A site made of an acidic helix, a neighbouring strand and a proline-containing loop poses a mixed chemical problem. A binder has to cover the nonpolar side chains while offering partners to the charged and polar groups that it takes out of water. Here that site belonged to a PTS EIIB type-2 domain-containing protein from the Terrabacteria group, and the binder was a nanobody.

Target sequence: MSQTILVACGTGVATSTHVATALTARLKERGLAVQTKQCRVQDITANLAGVSLVVSTAAAPDSLPVPVLSGVPLLTGIGADDLVDSAESILREKS

Starting nanobody: DVQLQASGGGSVQAGGSLRLSCVASQNVSSFQLMGWYRQVPGSQRERVALIIGGEIEYAGSVEGRFTISRDNAKNSIYLQMNNLKPEDSAVYYCRAISSRLYWGQGTQVTVSS

In silico complex, binder last:
């Protein structure tokens, strides 16, 4: 069964959609089919039901019960492979 | 760059205990996944005990016998291994994930009957 990644941004919907689309495509190349949800950073805690991983382009709340990675590498292109490696490893451990 | 230093391995008789330690060069509070894997020669590394986003998970074969813990003040994670069995013999590796993936060097655990 596919897992859900919550993509959170402090900016508009276009940024969240870009990160969600890029992450989904990269994980599919790794053999992982995932679903994404999108929200604003301030809404993360209200949207955690069924979420395996949060990827946020802005500072997320501390001590979430779900792992959190920065999505910034998918915006800049710097460190994107490391981000996808980390996301893949976390998702495979939780499955 | 983060470095992980694992220690505490050794030889014990079946039924004995060992405590593994993994010291990080940076704050362990930033790790989103951390814990222990083990490997027997010729096999893939297998999960032993993990802390993932604040939740603790154990492999079924070690649940009830092993306890993972974190000490943020000492930048360390621990694996308390009780009631050890010969099948627990392996090289134990600590792992952490933050912005990148990190592995420690292995520490050998040998349990004789």

All structures and outcomes below were predicted by a model, and none was measured experimentally. Numbering is sequential along each chain and follows no antibody scheme. Each design was made from the running best and compared with it, and every replacement was in the nanobody.

The first design made I52L in CDR2, where isoleucine lay against target P67 and K94. Predicted affinity was much lower, and the starting nanobody remained the running best. The leucine variant could not be placed reliably on the target. Since the two residues are isomers, the position of the branch probably mattered.

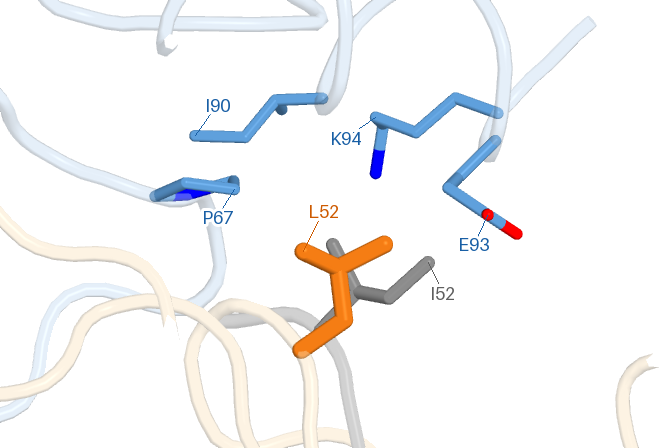
I52L is shown with the old side chain in gray, the new one in orange, and target P67, I90, E93 and K94 in blue. Dashes in these pictures mark polar contacts in a single prediction; only those that persist from model to model count as bonds in the text.

E57R replaced a CDR2 glutamate that only grazed target E93. It was predicted to improve binding and became the running best. The arginine rested against target K94 and hydrogen-bonded to its backbone. That bond, and the removal of an acid near target E93, apparently outweighed having two positive charges close together.

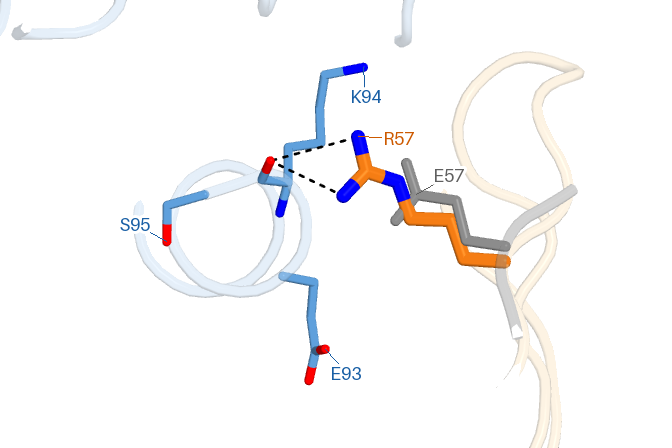
E57R is shown with target E93, K94 and S95.

In CDR3, I97D changed an isoleucine that contacted target S86 and I90. The replacement was predicted to impair binding severely and was discarded. No dependable complex emerged, plausibly because a carboxylate is costly to bury against a nonpolar side chain.

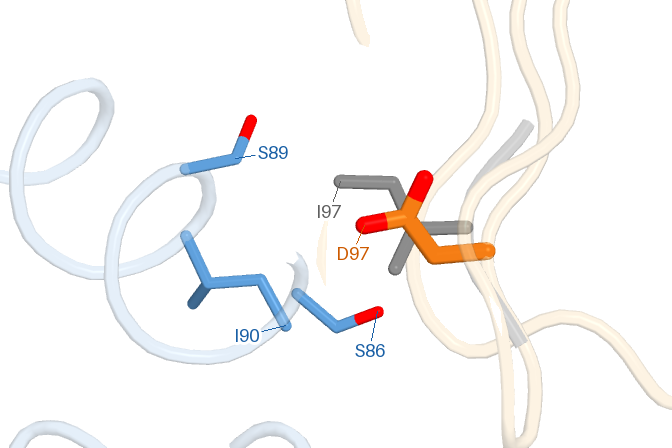
I97D appears beside target S86, S89 and I90.

I97L put leucine at the same contact with target S86 and I90. Predicted affinity was again far lower, so isoleucine stayed. The binding geometry was uncertain, but the result suggested that hydrophobicity alone was not enough here.

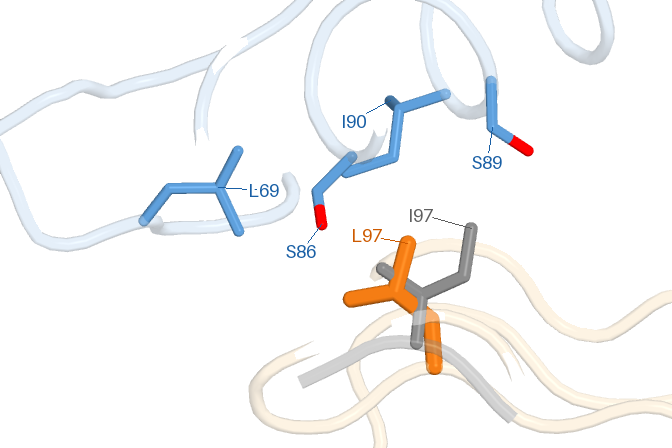
I97L is drawn with target L69, S86, S89 and I90.

L33F enlarged a CDR1 leucine that sat against target I90 and E93. This design was dropped, with much lower predicted affinity. Phenylalanine touched the same residues, so the contacts did not explain the loss, although the rigid ring may have fitted poorly.

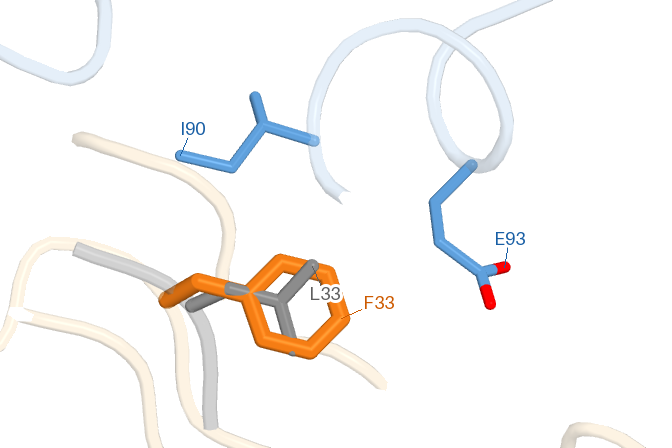
L33F is shown next to target I90 and E93.

R100N replaced a CDR3 arginine that lay along target D82 and formed a salt bridge with it. The change was predicted to impair binding and was not kept. Asparagine still touched that aspartate, without the bridge. A short, neutral side chain may have been a poorer match for this acidic end of the helix.

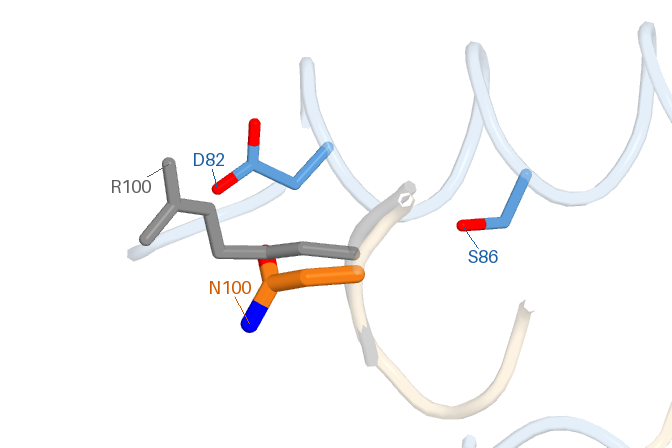
R100N appears with target D82 and S86.

The next design combined L50M and G53S in CDR2. The leucine contacted target E93, while the glycine skimmed target L64 through P67. Together they were predicted to impair binding greatly, and neither was carried forward. The complex could not be modelled with confidence, and the loss could not be assigned to either replacement alone.

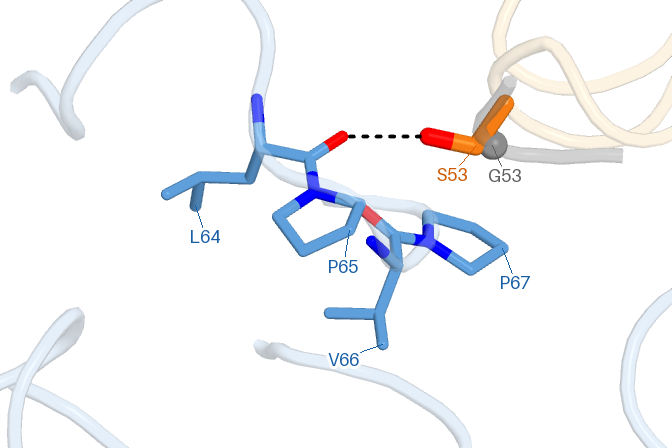
G53S is drawn with target L64, P65, V66 and P67.

I97Y introduced an aromatic ring where isoleucine met target S86 and I90. Predicted affinity fell far below that of the running best, which was retained. Tyrosine gave no reliable placement either. Taken with aspartate and leucine, this suggested a need for isoleucine's compact, nonpolar, beta-branched shape.

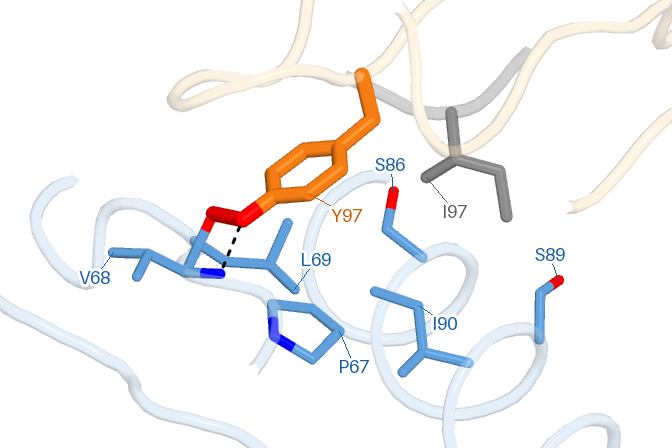
I97Y is shown among target P67, V68, L69, S86, S89 and I90.

R100K exchanged the arginine bridged to target D82 for lysine. Predicted affinity was higher, making this the running best. Lysine touched the aspartate but formed no modelled salt bridge, so the bridge itself seemed dispensable. Its advantage over asparagine may have come from charge or length, while the contacts left its advantage over arginine unexplained.

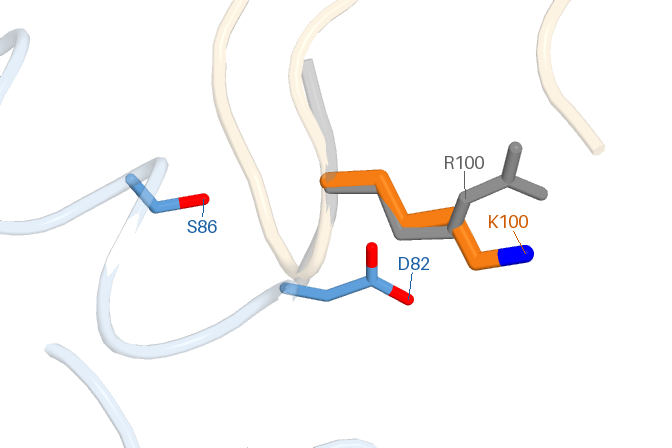
R100K is shown beside target D82 and S86.

L101I altered the adjacent CDR3 leucine, which rested on target D85 and S86. The replacement was predicted to improve binding and was kept. Isoleucine had the same partners, so any explanation is tentative, but beta branching may have steadied the loop or fitted the helix more closely.

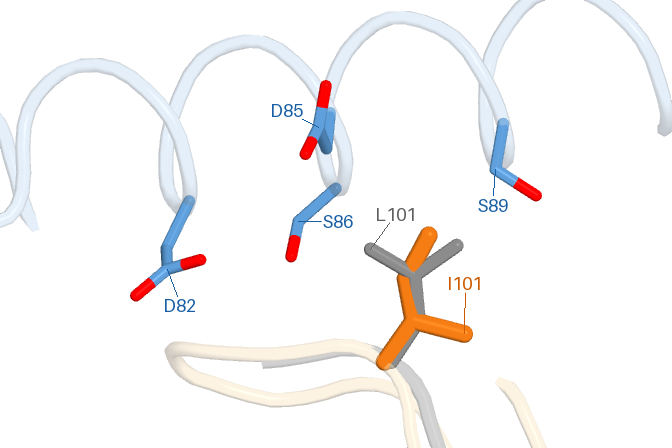
L101I appears with target D82, D85, S86 and S89.

Q32Y replaced a CDR1 glutamine that contacted target P67 and V68 and hydrogen-bonded to the latter's backbone. A large drop in predicted affinity ruled it out. The model found no trustworthy arrangement, perhaps because tyrosine could not reproduce the slender amide's bond to the strand.

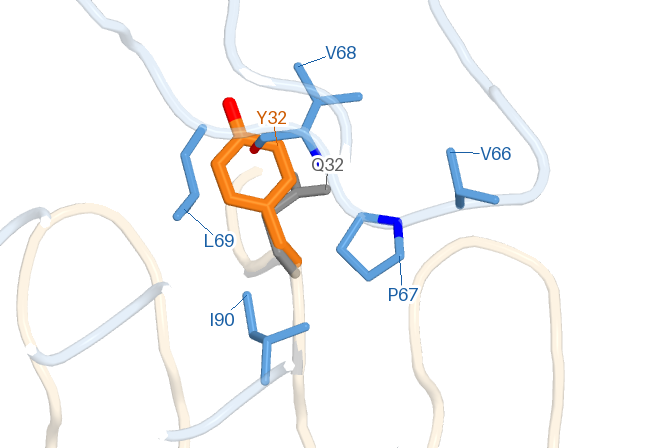
Q32Y is drawn with target V66, P67, V68, L69 and I90.

R95Y changed a CDR3 arginine that hydrogen-bonded to target S89 and formed a salt bridge with target E93. It was predicted to impair binding sharply, so arginine stayed. Tyrosine made only glancing contact with both residues. Binder I52 also lost its contact with target P67, and binder S98 its backbone hydrogen bond to target S86, suggesting that the arginine helped seat the wider interface.

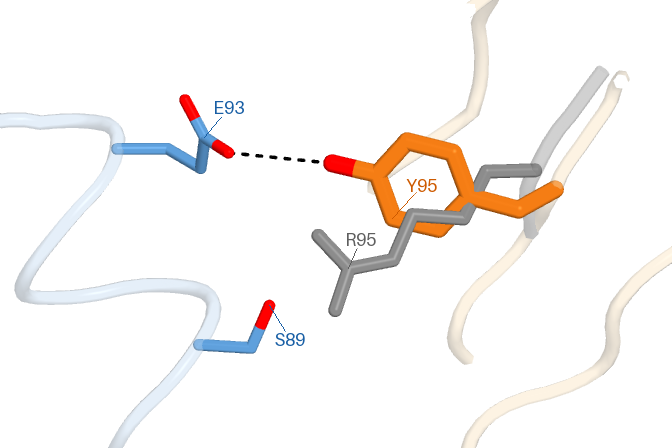
R95Y is shown with target S89 and E93.

S99N replaced a CDR3 serine that lightly brushed target D82, L83 and S86. With higher predicted affinity, this design took over as the running best. Asparagine reached target S70 and hydrogen-bonded to its backbone, while its own backbone bonded to target S86 and to the backbone of target L83. It probably helped by tying CDR3 to both strand and helix.

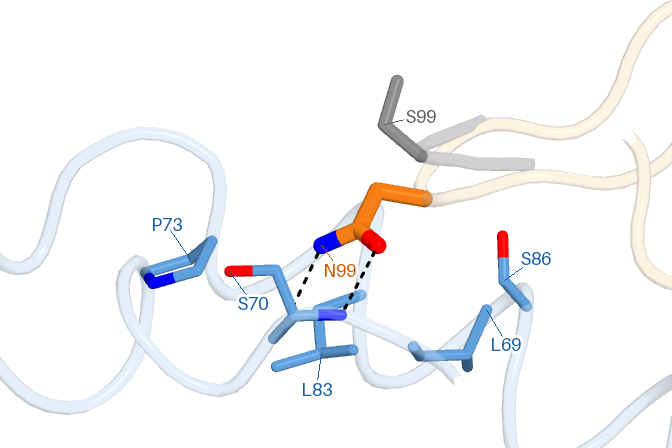
S99N appears among target L69, S70, P73, L83 and S86.

L50F placed a ring where the CDR2 leucine met target E93. Predicted affinity was lower, and leucine was retained. Phenylalanine kept that contact, but binder I52 traded target E93 for I90, and binder L33 lost touch with target I90. The extra bulk seemed to displace its neighbours.

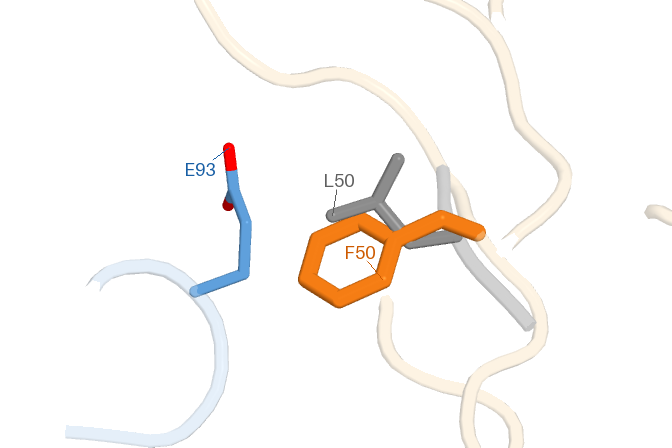
L50F is drawn beside target E93.

G54V added a side chain at a CDR2 glycine with no consistent target contact. Predicted affinity was essentially unchanged, and the running best stayed as it was. Valine reached target P65, and the charge of binder R57 no longer sat close to target K94, but these changes apparently brought little net benefit.

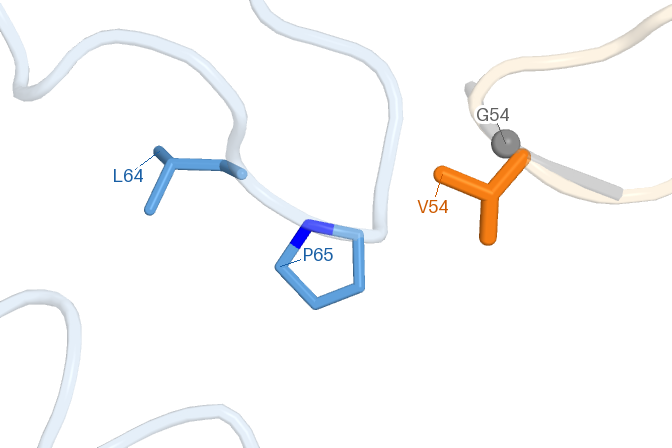
G54V is shown with target L64 and P65.

Another design paired G53A with G54V. Binder G53 had only grazed target V66 and P67, and binder G54 had no regular partner. The pair was predicted to improve binding, and both were kept. Alanine settled against target V66 and P67, and valine against target P65, probably covering the nonpolar loop more fully. Because G54V alone had been neutral, the gain appeared to need alanine, though whether it also needed valine was untested.

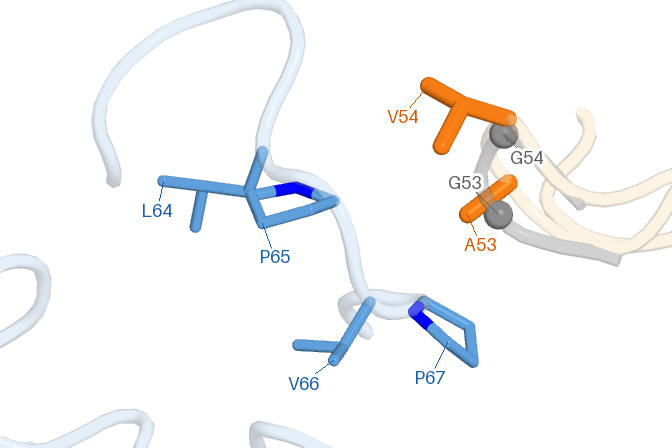
G53A and G54V are shown with target L64, P65, V66 and P67.

That design was the best overall, carrying G53A, G54V, E57R, S99N, R100K and L101I. Its predicted affinity was much higher than that of the starting nanobody, and its interface was modelled with confidence.

Final nanobody: DVQLQASGGGSVQAGGSLRLSCVASQNVSSFQLMGWYRQVPGSQRERVALIIAVEIRYAGSVEGRFTISRDNAKNSIYLQMNNLKPEDSAVYYCRAISNKIYWGQGTQVTVSS

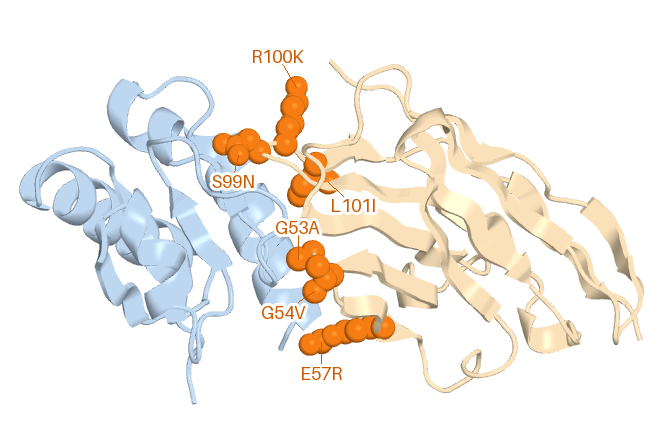
The whole final complex is shown with the target in pale blue, the binder in pale orange, and the side chains that differ from the start as orange spheres.

Overall, the predictions favored a closely fitted aliphatic core of binder L33, L50, I52 and I97 against target P67, S86, I90 and E93. They also favored keeping the polar anchors, with binder Q32 bonded to the backbone of target V68 and binder R95 engaging target S89 and E93. Framework Y37 and R47 bonded to that glutamate too, though neither was varied.

Around this core, the preferred binder residues were arginine at 57 and asparagine at 99 for hydrogen bonds to the target backbone, lysine at 100 near target D82, isoleucine at 101 on the helix, and alanine with valine at 53 and 54 against the nonpolar loop. The predictions argued against aromatic replacements at binder positions 32, 33, 50, 95 and 97, an acid at 97, asparagine at 100, and the L50M and G53S pair. Even leucine in place of isoleucine was strongly disfavored at 52 and 97, so those positions appeared to need a particular shape as well as nonpolar character.